Scientist: A lone tryptophan sits near the end of our target, a bacterial PIN domain ribonuclease of the VapC toxin family, and the starting nanobody is modelled against it.

The target sequence is MAVIQKFKNMEVGQIAISSISVSELQHGVSKSKYREQNSKRLEEFLTPFQILPYDEQASQFYGGIRSQIENQGDIIGPLDLLIAAHALSRNLTLFTNNEKEFKRVPTLRIENWAN

The starting binder is QVQLQESGGGLVQAGGSLKLSCTASGLTSSIIEMGWFRQIARKKREFVASIIPLFGFTNYLDSVKGRFIISRDDAKNTLYLQMNSLKPEDTAVYYCAALELTKVGGRLTATPYWGQGTQVTVSS

How do they meet?

Colleague: That tryptophan is the target's W113, numbering each chain sequentially rather than by an antibody scheme. The binder's CDR3 and framework gather around it, while CDR2 lies against the target's helices. Every structure and outcome here comes from computation, with nothing measured experimentally.

Scientist: What does L101V, in CDR3, do in the first trial?

Colleague: It is expected to make a much weaker binder. The leucine rests against the target's F49, whereas the shorter valine finds no stable partner, and binder P112 also leaves W113. Reach seems to matter in this setting. The starting design remains the running best.

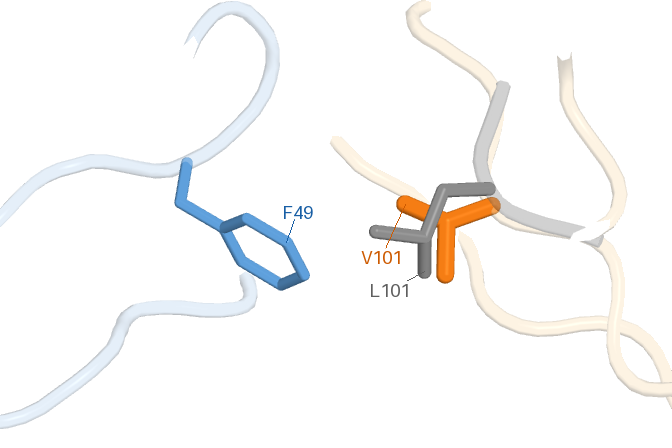
L101V is shown near the target's F49, with the old side chain gray, the new one orange and target residues blue. In every panel, a dashed line is a polar contact in that particular model; the text goes by what most predictions agree on, which may be fewer bonds.

Scientist: What about F55Q in CDR2 with T109N in CDR3?

Colleague: The modelled interface deteriorates sharply, and both are dropped. Binder F55 lay against the target's helical R41, L42 and F45, while T109 only grazed target G13 and I15. The variant cannot be placed reliably, so there are no new contacts to show which substitution is responsible.

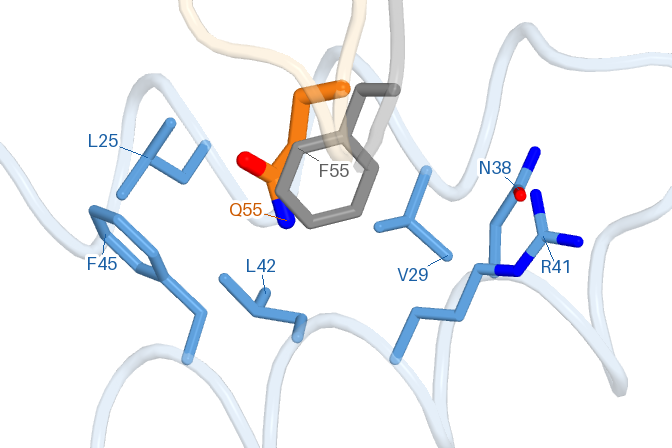
F55Q is shown with target residues including R41, L42 and F45.

Scientist: And F55A by itself?

Colleague: The modelled interface holds about level, so the running best stays. Alanine gives up the ring's contacts, but binder I52 picks up target F45, and binder I32 moves from F45 to F49. Those neighbours may compensate, and the ring appears dispensable.

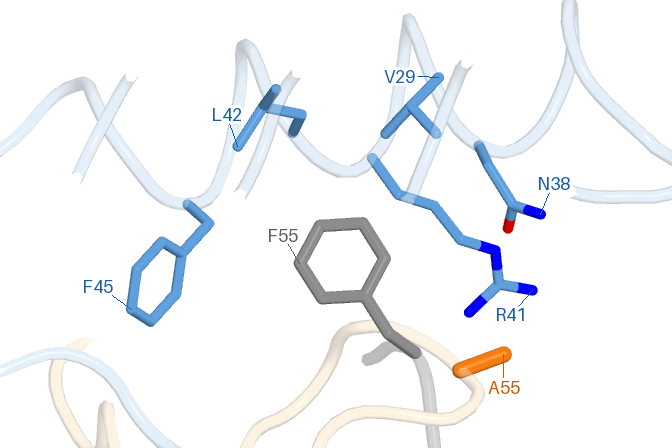
F55A is shown beside the target's V29, N38, R41, L42 and F45.

Scientist: How does A110L fare, in CDR3?

Colleague: This variant is expected to be a stronger binder and becomes the running best. Alanine reached only the target's I15, while leucine also reaches K6 and F95. It probably fills space between two hydrophobic side chains and the carbon stem of the lysine. Nearby, binder R107 gains a hydrogen bond to the backbone of target M10.

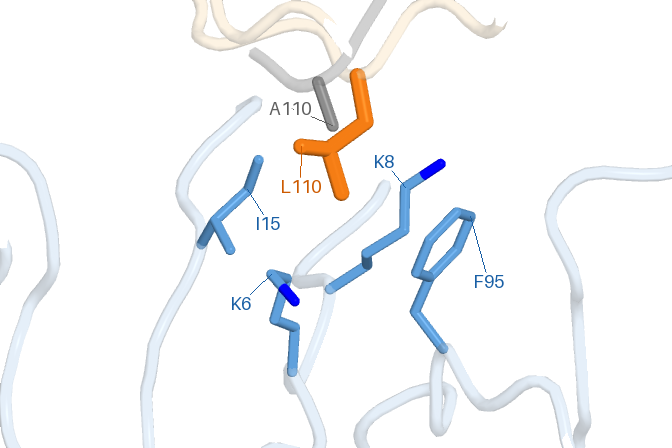
A110L is shown among the target's K6, K8, I15 and F95.

Scientist: What happens with G106T and L108N in the same loop?

Colleague: The modelled interface improves, and both are carried forward. Glycine had no lasting contact, but T106 makes a backbone hydrogen bond to the target's Q14. N108 keeps leucine's contact with target I15, and exchanges a backbone bond to G13 for hydrogen bonds to Q14 and the backbones of I15 and P48. An amide plausibly suits this accessible backbone, though the credit belongs to the pair. Meanwhile, binder F55 leaves target R41, L42 and F45.

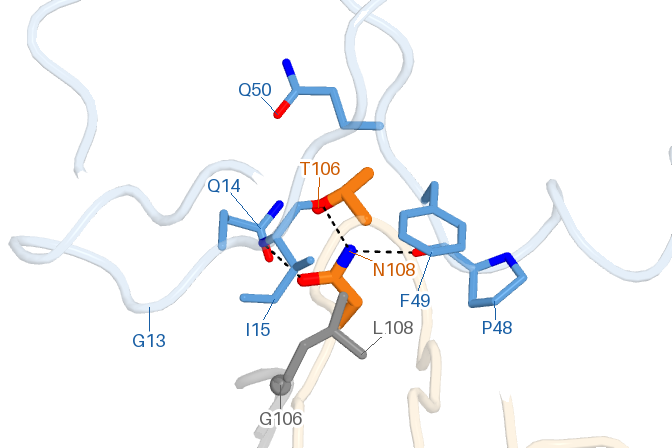
L108N and G106T are shown with target residues including G13, Q14, I15 and P48.

Scientist: What does T102V do, also in CDR3?

Colleague: Predicted binding is essentially unchanged, and the substitution is not kept. Threonine only brushed the target's P48, and valine has no consistent contact, so exchanging a hydroxyl for a methyl probably has little to act on.

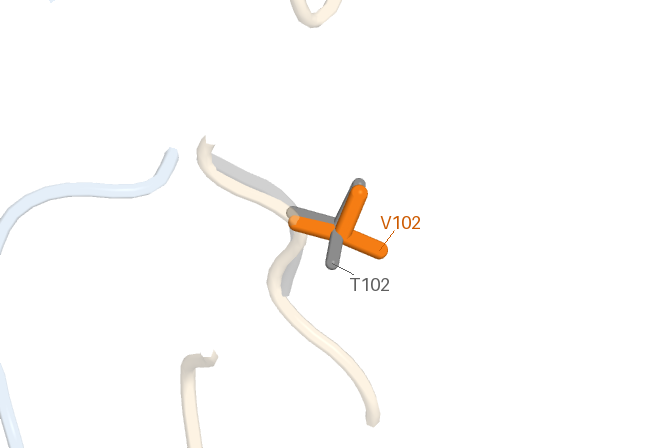
T102V is shown with no target residue close enough to draw.

Scientist: Suppose F55A, L101V and T102V are combined?

Colleague: Together they are expected to give a stronger binder, the new running best. F55 had come to lie against the target's G28, V29 and N38. Alanine keeps only G28, while binder F57 gains target E24 and G28, perhaps using the vacated room. V101 loses target F49 but holds I15 and P48, and V102 gives up threonine's faint touch on P48. Binder N108 loses its hydrogen bonds to Q14 and I15.

Singly, none of these helped, and L101V hurt badly. Valine now has partners it lacked in the starting design, so the altered CDR3 may accommodate it, but the gain cannot be assigned to one substitution.

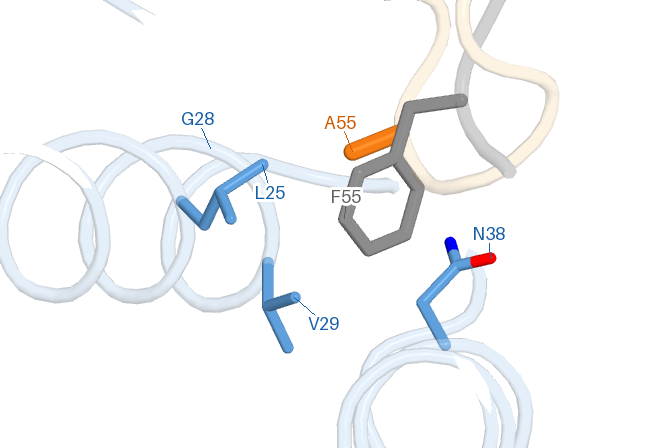
F55A is shown against the target's L25, G28, V29 and N38.

Scientist: How about A55I, L99K and N108L?

Colleague: The modelled interface deteriorates greatly, and the set is discarded. In CDR3, L99 touched the target's K6, F95 and W113, whereas lysine keeps only W113. A positive charge may be unwelcome between aromatic rings and another lysine. L108 cannot make asparagine's side-chain hydrogen bond to the backbone of target P48, and I55 trades target G28 for R41 and L42. Any of them could contribute.

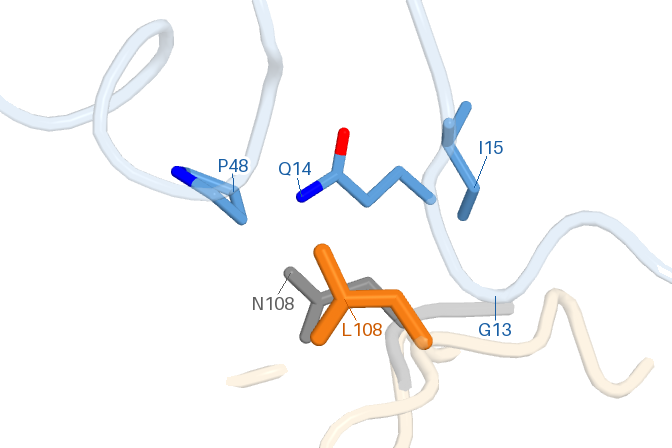
N108L is shown beside the target's G13, Q14, I15 and P48.

Scientist: And M34I in CDR1, with L99I and V101K?

Colleague: That design is expected to be a far weaker binder, so the running best stands. M34 barely reached the target's W113, but L99 lay against it, and V101 against target I15 and P48. Altered branching at 99 or a charge at 101 could disturb these nonpolar contacts, although the variant's placement is too uncertain to tell.

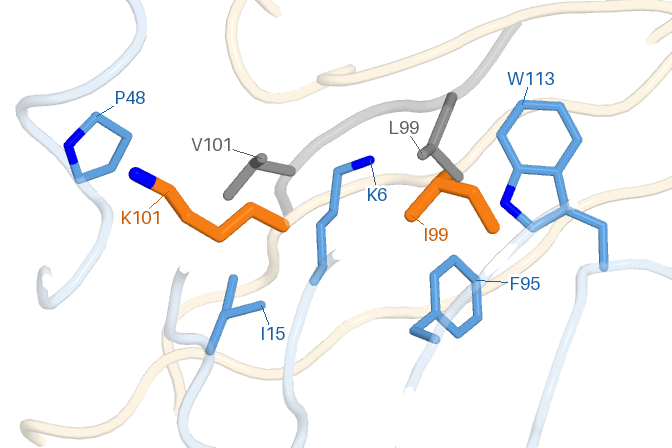
L99I and V101K are shown with the target's K6, I15, P48, F95 and W113.

Scientist: What does L99D do alone?

Colleague: The modelled interface deteriorates, and leucine stays. Aspartate still touches the target's W113 and adds a hydrogen bond to it, but loses K6 and F95. That bond apparently does not repay the lost packing and the likely cost of taking a charge out of water.

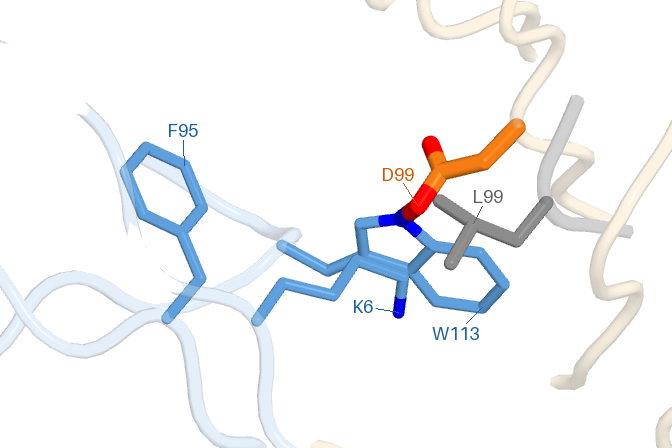
L99D is shown among the target's K6, F95 and W113.

Scientist: What about a trial across all three CDRs, with G35S, N59K and A97T?

Colleague: A much weaker binder is predicted, and none is retained. S35 skims the target's W113 as glycine did, and T97 contacts it as alanine did. K59 rests on target A2 and V3, where asparagine just grazed A2. Elsewhere, binder E33 loses W113 and binder F57 loses E24. Crowding near the tryptophan is possible, but the contacts do not clearly explain so large a drop.

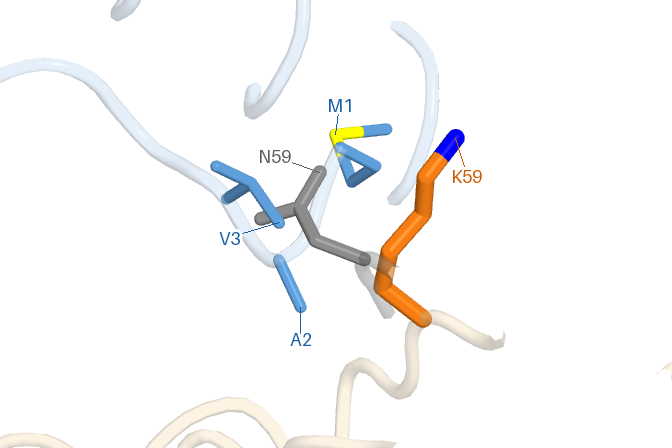
N59K is shown near the target's M1, A2 and V3.

Scientist: How do F57G and N108L turn out?

Colleague: The modelled interface deteriorates severely, leaving the running best in place. In CDR2, the F57 ring spanned the target's A2, I4, E24, L25 and G28, and glycine holds none of them. L108 again lacks the hydrogen bond to target P48. Uncovering that broad patch looks costly, though this trial does not separate the two effects.

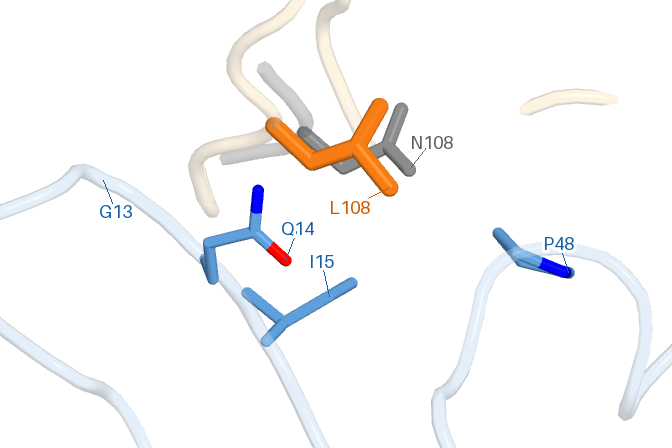
N108L is shown with the target's G13, Q14, I15 and P48.

Scientist: And R107F with N108L?

Colleague: This pair is expected to bind far more weakly and is set aside. In CDR3, R107 touched the target's V12 and G13 and hydrogen-bonded to the V12 backbone. Phenylalanine merely leans on V12. L108 touches target I15 and P48, but the hydrogen bonds to G13 and P48 are gone. Nonpolar bulk seems a poor replacement for polar links to this backbone.

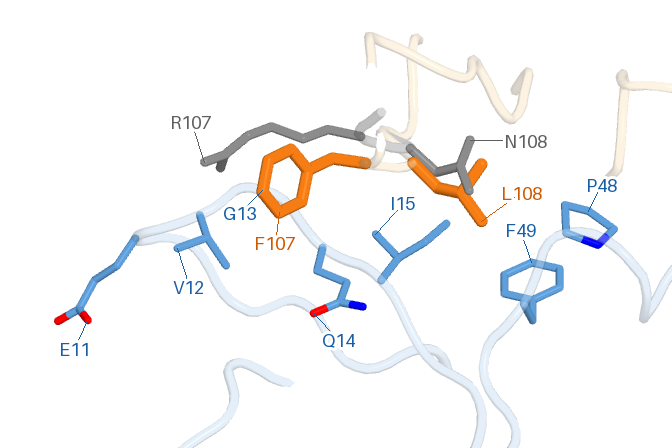
N108L and R107F are shown with target residues including V12, G13, I15 and P48.

Scientist: What comes of K103R, in CDR3?

Colleague: The modelled interface is about the same, and lysine remains. Neither side chain settles on the target and both are positive, which probably explains the indifference.

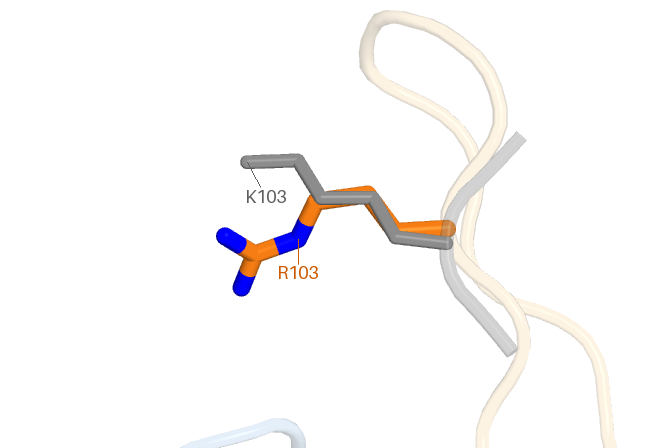
K103R is shown with no target residue within drawing distance.

Scientist: What about L54S in CDR2 together with R107Y?

Colleague: The variant is expected to be a much weaker binder and is not adopted. L54 lay on the target's R41, L42 and F45, while R107 held the loop at target V12 and G13. Serine would offer less nonpolar surface, and tyrosine may not reproduce arginine's hydrogen bond. With no dependable model of the bound variant, both explanations are conjecture.

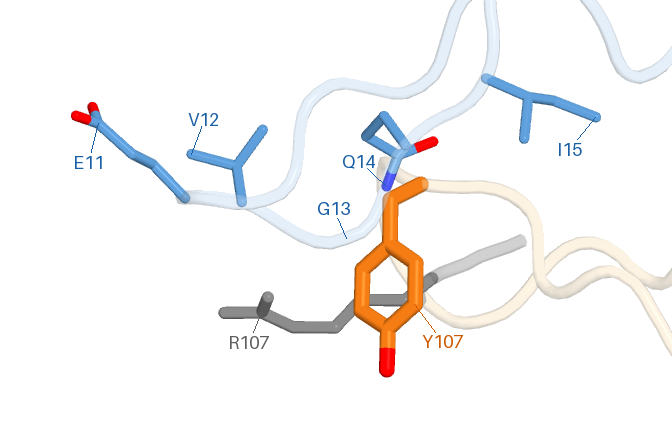
R107Y is shown near the target's E11 through I15, with the variant laid onto the earlier design's pose.

Scientist: And L99H?

Colleague: The modelled interface deteriorates sharply, so leucine is kept. Histidine touches the target's F95 and W113 and hydrogen-bonds to W113, but loses K6. As with aspartate, a new hydrogen bond accompanies a poorer result, suggesting that this spot prefers leucine's nonpolar shape.

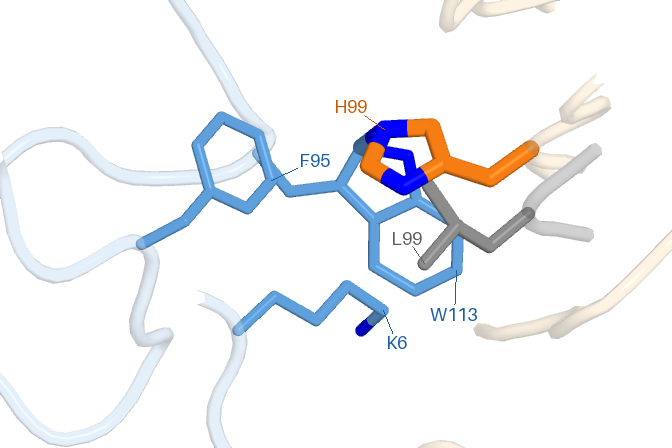
L99H is shown among the target's K6, F95 and W113.

Scientist: Which design comes out best overall?

Colleague: The one from the seventh trial, carrying F55A, L101V, T102V, G106T, L108N and A110L. It is expected to be a much stronger binder than the start, and its interface is modelled with confidence.

Its sequence is QVQLQESGGGLVQAGGSLKLSCTASGLTSSIIEMGWFRQIARKKREFVASIIPLAGFTNYLDSVKGRFIISRDDAKNTLYLQMNSLKPEDTAVYYCAALEVVKVGTRNTLTPYWGQGTQVTVSS

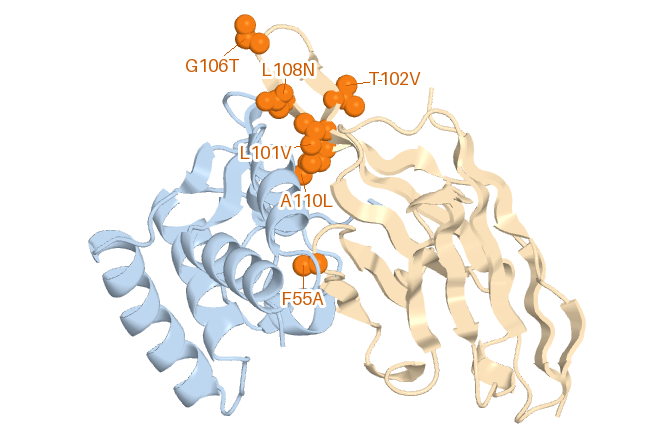
The whole final complex is shown with the target pale blue, the binder pale orange and side chains that differ from the start as orange spheres.

Scientist: So what does this target want from a binder?

Colleague: The predictions favor leucine at binder positions 99 and 110, together covering the target's K6, I15, F95 and W113. Single substitutions support both choices. Binder F37, A97, P112 and W114 also surround the tryptophan, and binder E33 forms a salt bridge with target K6.

Along the target's V12 to I15 and at P48, they favor hydrogen bonding from binder T106, R107 and N108. On the helices, they favor binder L54 and an aromatic F57, though these preferences rest on combined substitutions. Binder position 55 can be small, 102 and 103 tolerate conservative changes, and valine at 101 does well only alongside other substitutions.

They disfavor polar or charged side chains at 99, and designs that make 107 and 108 nonpolar, strip down 54 or 57, or enlarge 35, 59 and 97 together.